Biochemist: The target is a PD-(D/E)XK nuclease domain-containing protein from Oceanivirga salmonicida: KQVYAKDIKTYERAYRTLIATLFNLSGYYIAKVEQKAGIGEADIILLPAYMTRQAKLIELKCVDTPKDIENKHKEAKEQIEAKKYKDYFTDEQLEGLQIYTMICCNYEVSIREVK

The starting design is a 94-residue minibinder: GIEDFLDFLDVLKRDIKRLFSAFLDAALEKHKDDKAARERPEKRYKELFAETDKLFEELKKNAGKKSEEERDRSIIELLAEVVAKFLNLKFEDN

Computed backbone of the complex, before any changes:
């Protein structure tokens, strides 16, 4: 059935939108969603409004099977590299850039920082 | 510093609660003619507000034990958890 696949895409979009919206409404970051970067589109880019904070890059994916979470973190990390999302940032922004992969599964989110 | 971080947390909590209140209001309006149907969203959102407050208080309590970098990362973790709880509520029932 297509219900889980449709719900998963809806949840992924909702997670992305809500996180970006909350950062943007705070006034502490400017949030970019599905932002053209390198040779692709980064899911979430957070640019700090104050010079003392670091830019953030977040790649989000959804799975319906907990066993796939590890592999999806790997895929997200590889996508960030392959699509050259870091090209979006200035040299100053790259200094201290925080990169995260977020894998949504069954209404839960697994988060990792990428070095 | 830490004072700026705590101010940021206060703003995030305020915005989150305003957002959740707007969704609760919409759910209650949807069932305005059915008192029994309104009881479930009222209870579910009350629990969500309480859990959200708890998560924010825990982070504020531990803020002094974290570096600036750890505090900044903790914002991502906090928001991810809060959004997951909200979406669990929204997509499971109403």
């Amino acid at each position: 059935k297509q219900v889980y696949a449709k719900d998963i895409k809806t949840y992924e979009r909702a997670y992305r939108t809500l996180i970006a919206t909350l950062f943007n409404l705070s006034g502490y970051y400017i949030a970019k969603v599905e932002q053209k970067a390198g040779i692709g589109e980064a899911d979430i880019i957070l640019l700090p409004a104050y010079m003392t904070r670091q830019a953030k890059l977040i790649e989000l994916k959804c799975v319906d099977t907990p066993k796939d979470i590890e592999n999806k973190h790997k895929e997200a990390k590889e996508q960030i590299e392959a699509k050259k999302y870091k090209d979006y940032f200035t040299d100053e922004q790259l200094e201290g850039l925080q990169i995260y992969t977020m894998i949504c599964c069954n209404y839960e989110v697994s988060i990792r920082e990428v070095k | 510093g830490i004072e700026d971080f705590l101010d940021f947390l206060d703003v995030l909590k305020r915005d989150i609660k305003r957002l959740f209140s707007a969704f609760l209001d919409a759910a209650l309006e949807k069932h305005k003619d059915d008192k029994a149907a309104r009881e479930r969203p009222e209870k579910r959102y009350k629990e969500l507000f309480a859990e959200t407050d708890k998560l924010f208080e825990e982070l504020k309590k531990n803020a002094g034990k974290k570096s600036e970098e750890e505090r900044d990362r903790s914002i991502i973790e906090l928001l991810a958890e809060v959004v997951a709880k909200f979406l669990n509520l929204k997509f499971e029932d109403n």

Where does it sit?

Structural biologist: Binder helix 1 lies against target L22, F23, S26, Y28 and R53. Helix 3 runs along the target helix bearing Y11, Y15 and L18, and over strands bearing K56, Y100, M102 and I111. All structures and binding effects here are computed, not measured, and may be mistaken.

Biochemist: What does the first trial, L19I/L87V on the binder, do?

Structural biologist: It is predicted to diminish binding. I19 in helix 1 settles against target L18 and L22. In helix 3, however, L87 touches target A14, Y15 and L18, while valine retains only Y15. The shorter reach may outweigh the gain.

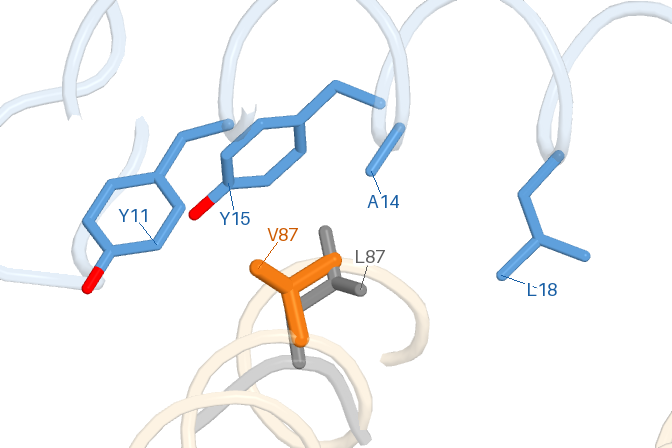
L87V beside target Y11, A14, Y15 and L18, with the old side chain gray, the new one orange and target residues blue. These views use one predicted model apiece and draw its polar contacts as dashes; the text goes by what most predictions agree on, which may be fewer bonds.

Biochemist: And D15N/L19F/E69D?

Structural biologist: It comes out far behind in the prediction. N15 hydrogen-bonds to the backbone of target L25, F19 spreads over target L18, T21, L22 and L25, and D69 escapes the like charge of target E113. Yet binder F8 and V11 lose packing, so the bulky ring may displace helix 1.

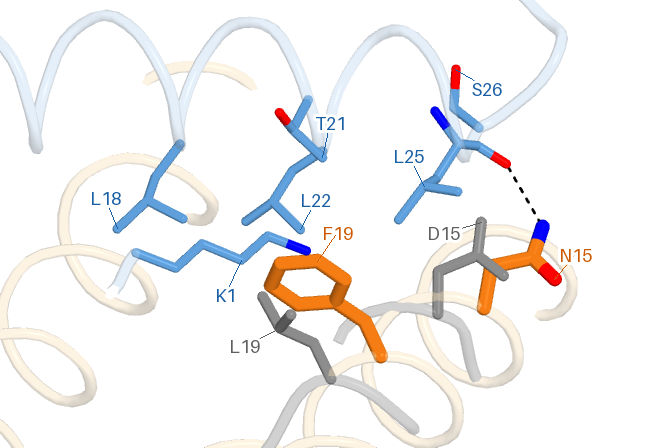
L19F and D15N near target L18, T21, L22, L25 and S26.

Biochemist: What about F8D/L87G/F91W?

Structural biologist: It is expected to be a much weaker binder, and no reliable complex emerges. The edits replace hydrophobic groups at both ends of the interface: F8 by target Y28 and Y29, L87 by target Y15, and F91 by target Y11. Their effects can't be separated.

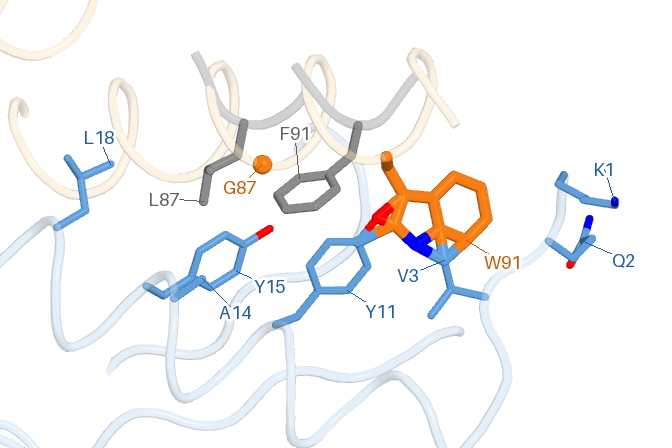
F91W and L87G near target Y11, A14, Y15 and L18.

Biochemist: How does F8A/A80Q fare?

Structural biologist: It underperforms badly in silico, again without a trustworthy placement. Binder F8 loses its ring, and glutamine may be too large and polar for the spot A80 occupies against target M102, V109 and I111.

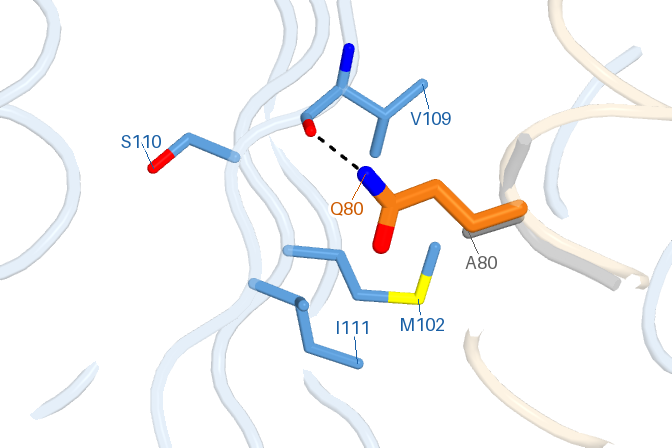
A80Q beside target M102, V109 and I111.

Biochemist: And A80N/N88D?

Structural biologist: The modelled interaction gets far weaker, and the binding mode is uncertain. Asparagine would bring an amide to that same hydrophobic patch, while aspartate adds a charge where binder N88 rests on target Y107.

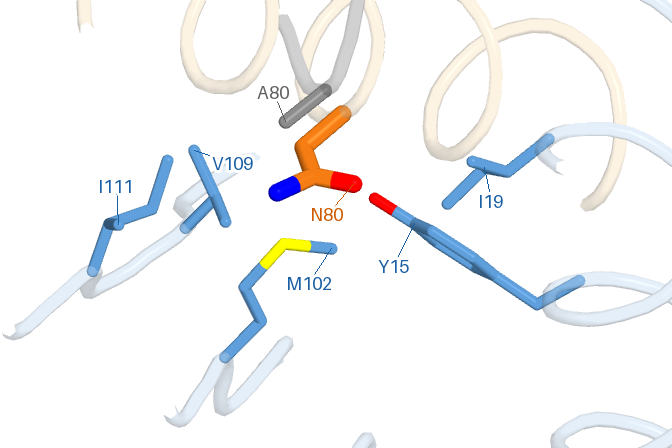
A80N among target Y15, I19, M102, V109 and I111.

Biochemist: What comes of D15Q/D72L/E77I?

Structural biologist: It is predicted to diminish binding sharply. Q15 meets target L25, and I77 still touches target I111. But leucine cannot form D72's salt bridge to target K56 or its hydrogen bond to target Q98, a plausible cost. Binder D4's bridge to target R53 also goes.

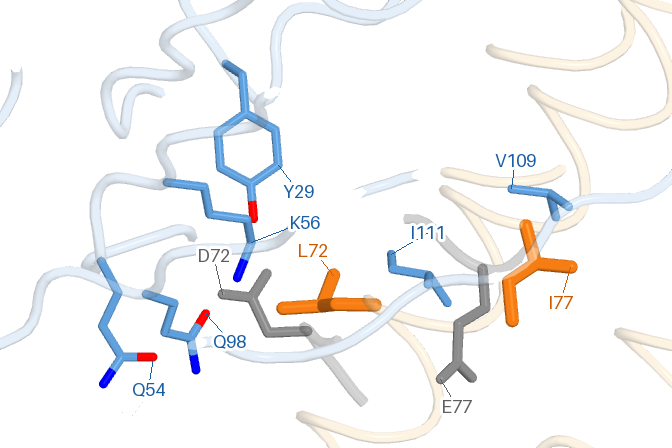
D72L and E77I near target Y29, K56, Q98 and I111.

Biochemist: How about F8V/A84V/N88Y?

Structural biologist: It falls far behind in the prediction. V84 gains contact with target Y107 and E108, and Y88 stays on target Y107. Of F8's broad footprint, though, V8 keeps only target Y28. Binder D4 also loses its bridge and I76 leaves target F23, so the losses may add up.

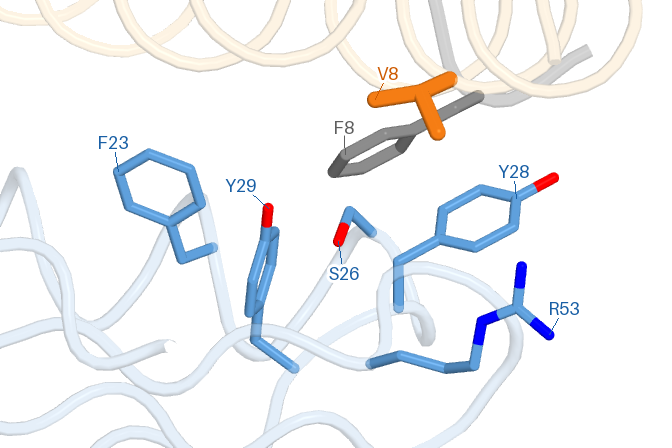
F8V beside target F23, S26, Y28, Y29 and R53.

Biochemist: Still on the starting design, what does I76V/A84M do?

Structural biologist: It is predicted to boost binding and becomes the current lead. V76 gives up target F23 but keeps K56 and Y100. Where A84 only grazes the surface, the long, flexible methionine lies along target Y107, E108 and V109, and binder N88 gains hydrogen bonds to target Y11 and the Y107 backbone. Filling that space probably helps, though neither edit is tested alone.

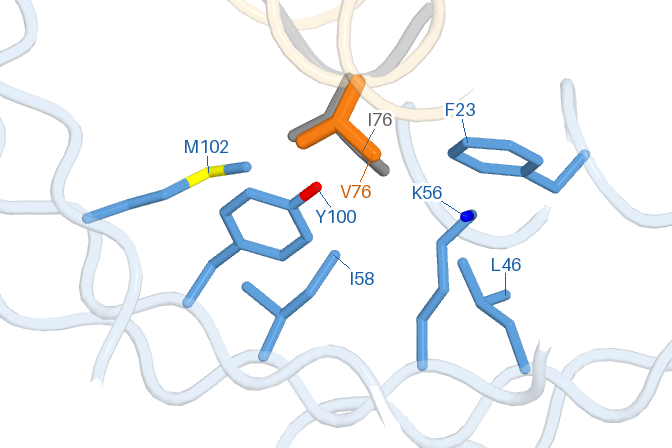
I76V among target F23, K56, I58, Y100 and M102.

Biochemist: What happens with F5L/I75H on that lead?

Structural biologist: It underperforms heavily in silico, with no dependable arrangement to inspect. F5 only brushes target R53, whereas I75 rests on target F23, so a polar histidine against that ring is the likelier problem.

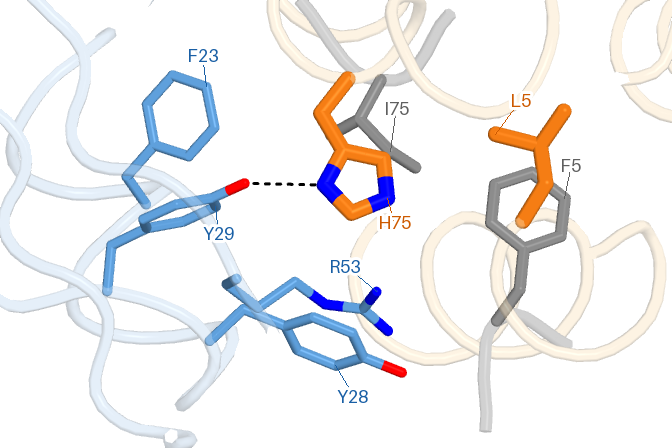
I75H and F5L near target F23, Y28, Y29 and R53.

Biochemist: And F8E/F86Y/E92D?

Structural biologist: It comes out ahead in the prediction, and these edits join the current lead. E8 covers less surface than phenylalanine but keeps target Y28 and takes over the salt bridge to target R53 from binder D4. Y86 leaves target L18, which binder F20 and F23 now cover, while binder L19 meets target L22. D92 makes no lasting contact. The new charge pair, the repacking or both could be responsible.

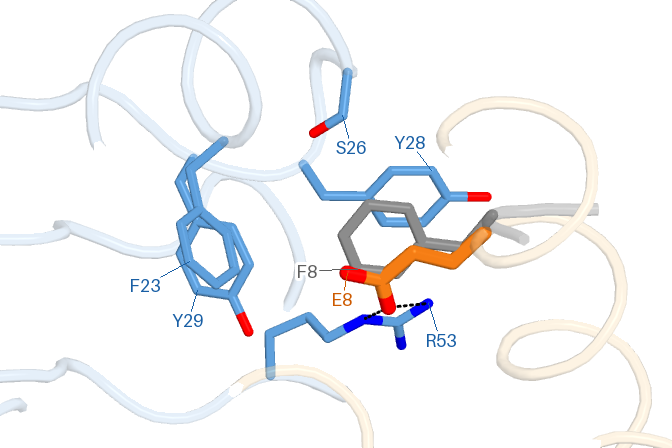
F8E beside target F23, S26, Y28, Y29 and R53.

Biochemist: What does F20I/F91D do?

Structural biologist: The modelled interaction gets much weaker. I20 loses target L18, binder L19 and F23 lose their packing too, and D91 leaves target Y11. Removing both rings seems to uncover hydrophobic target surface, despite binder Y86 moving onto target L18.

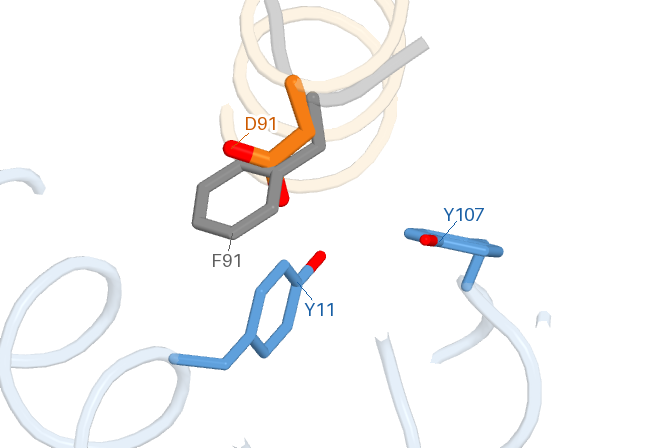
F91D beside target Y11 and Y107.

Biochemist: And L87V/N88K/F91D?

Structural biologist: It is expected to be a weaker binder. Here D91 hydrogen-bonds to target Y11 and Y107, but K88 forfeits asparagine's bonds to those residues. V87 loses target A14 and L18, and binder F20 and F23 also leave target L18. The new bonds apparently don't compensate.

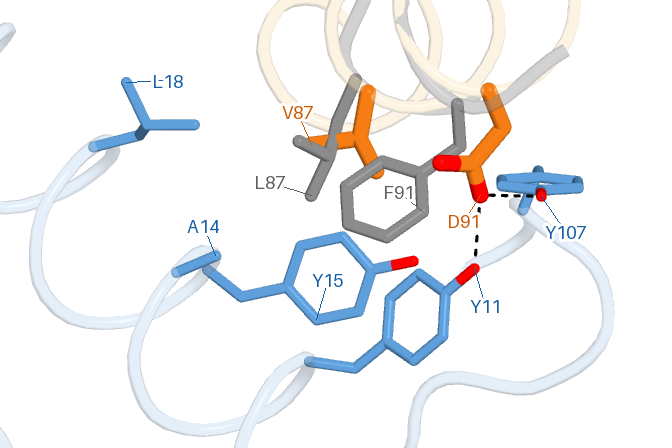
L87V and F91D near target Y11, Y15, L18 and Y107.

Biochemist: How does I16T/L79F/N88K compare?

Structural biologist: It underperforms in silico. T16 still touches target L22, and F79 extends from target F23 to L22. K88 again lacks asparagine's hydrogen bonds, a likely cost, and binder D4, V11 and L19 lose contacts as well.

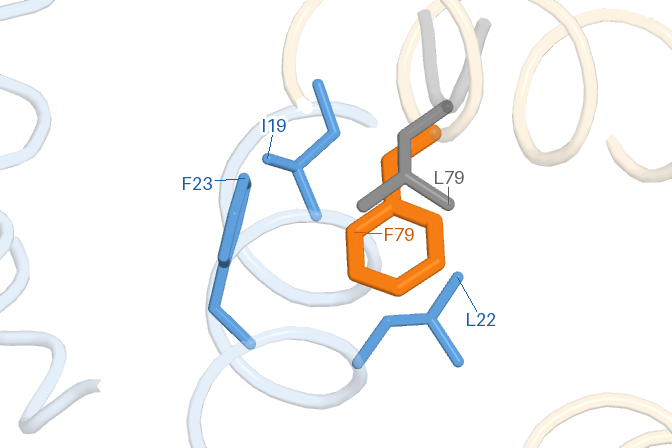
L79F beside target I19, L22 and F23.

Biochemist: What about D15S/E69S/N88K?

Structural biologist: It comes out behind in the prediction. Position 15 remains peripheral. S69 avoids repulsion from target E113 but surrenders a salt bridge to target K115. K88 once more loses the bonds to target Y11 and Y107, a recurring suspect, though never isolated.

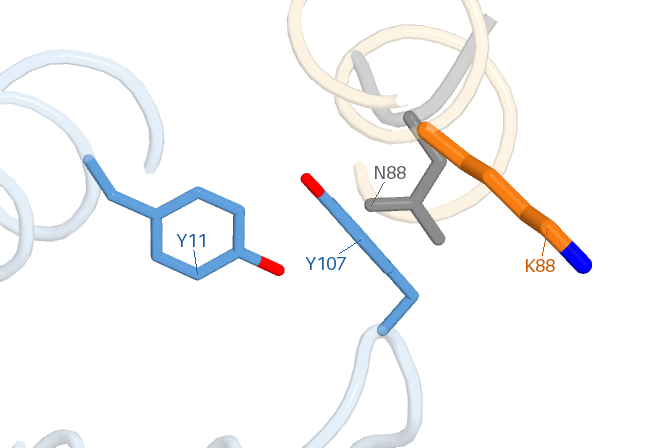
N88K beside target Y11 and Y107.

Biochemist: And I16T/E57D?

Structural biologist: Predicted binding is about unchanged, so the current lead stays. The smaller, more polar T16 only skims target L22, while binder L79 picks up that contact. Position 57, in helix 2, has no persistent target contact either way.

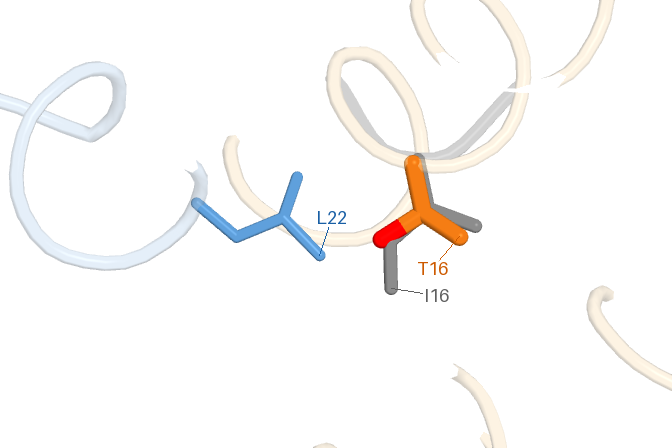
I16T beside target L22.

Biochemist: What is the result of L79F/L87V/D92E?

Structural biologist: It is predicted to diminish binding greatly. F79 adds target I19 and L22, but V87 loses target Y15 and L18, and binder M84 slips off target C104. E92 stays unengaged. A larger residue at 79 and a shorter one at 87 may seat helix 3 less well.

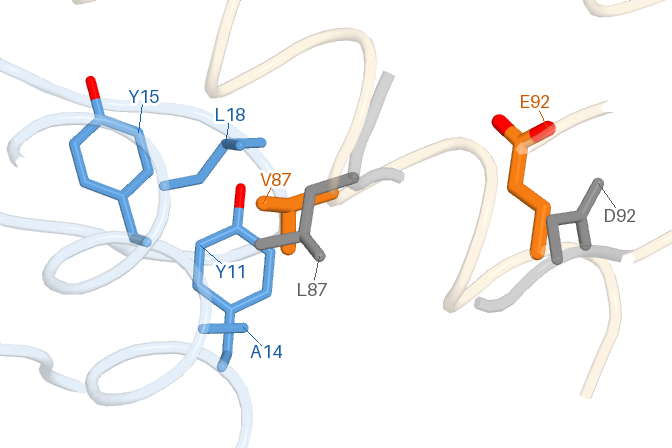
L87V and D92E with target Y11, A14, Y15 and L18.

Biochemist: And L19F/L87V?

Structural biologist: The modelled interaction gets far weaker. F19 expands from target L22 onto L18, T21 and L25, while V87 holds only target Y15. Both trials with F19 fare very poorly, suggesting that its extra contact comes with a worse overall fit.

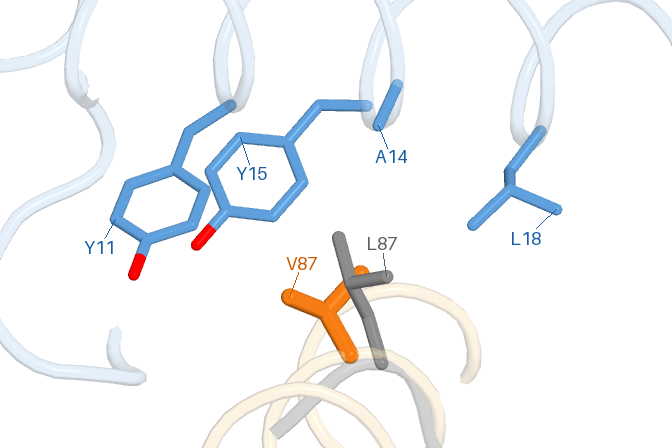
L87V among target Y11, A14, Y15 and L18.

Biochemist: How does V76I/A80L/F91L do?

Structural biologist: It is expected to be a far weaker binder. I76 and L80 touch more of the target's strands, and L91 stays on target Y11. However, position 80 loses its backbone hydrogen bond to target Y15, and binder L19, F20 and F23 lose their packing. Leucine may wedge the surfaces apart where alanine lets them close.

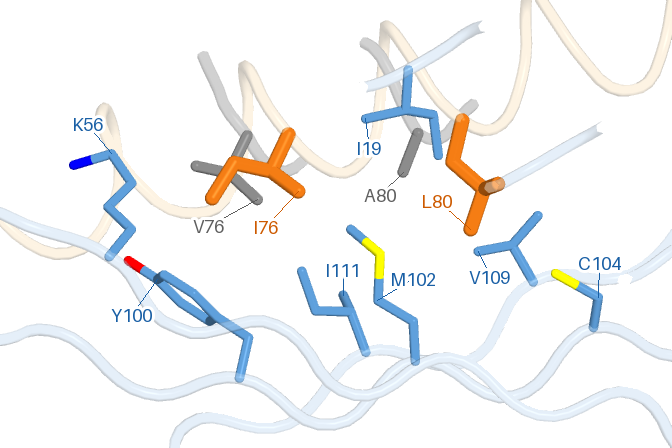
A80L and V76I near target I19, K56, Y100, M102, C104 and V109.

Biochemist: What about D15E/V83I/L87I?

Structural biologist: It comes out roughly level in the prediction and isn't carried forward. E15 reaches target L25, and I83 adds target L22. I87 drops target A14 but holds Y11, Y15 and L18 together, which valine never does. That may be why it is tolerated.

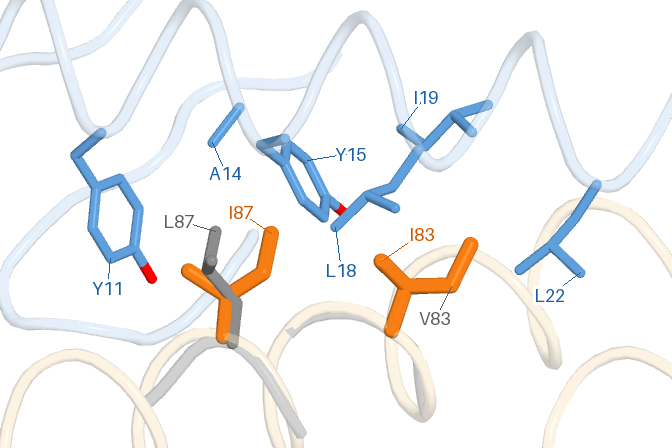
V83I and L87I near target Y11, Y15, L18, I19 and L22.

Biochemist: Which design is best overall?

Structural biologist: The one carrying F8E/I76V/A84M/F86Y/E92D. It has a confidently modelled interface and is expected to be a much stronger binder than the starting design: GIEDFLDELDVLKRDIKRLFSAFLDAALEKHKDDKAARERPEKRYKELFAETDKLFEELKKNAGKKSEEERDRSIVELLAEVVMKYLNLKFDDN

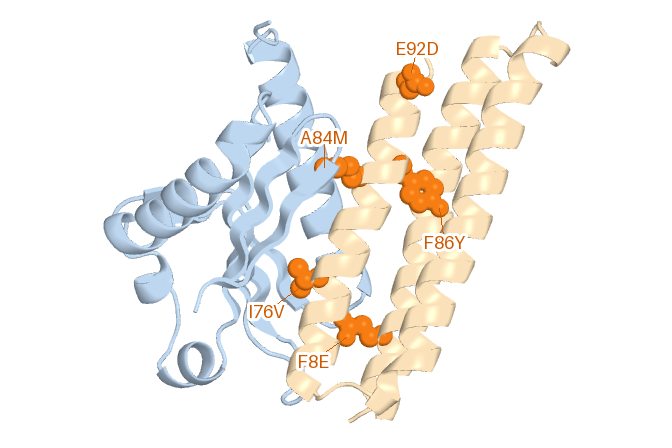
The whole final complex, with the target pale blue, the binder pale orange and side chains that differ from the start as orange spheres.

Biochemist: So what does this target want from a binder?

Structural biologist: The predictions favor a hydrophobic face on helix 3 with well-matched sizes: aliphatic residues at 75, 76 and 79, a small alanine at 80, valine or isoleucine at 83, a long methionine at 84, leucine or isoleucine at 87, and phenylalanine at 91. From helix 1, binder L19, F20 and F23 help cover target L18 and L22.

Around that core they favor specific polar partners: binder D72 for target K56 and Q98, binder N88 for target Y11 and the Y107 backbone, and a side chain at 8 long enough to reach target Y28 and R53, as glutamate is.

Since the edits come in groups, each preference is an inference. Still, the predictions argue against enlarging binder position 80, shortening 8 or 87, putting phenylalanine at 19 or 79, and replacing D72, N88 or F91. Added contact tends not to pay when it disturbs the packing and hydrogen bonds already there.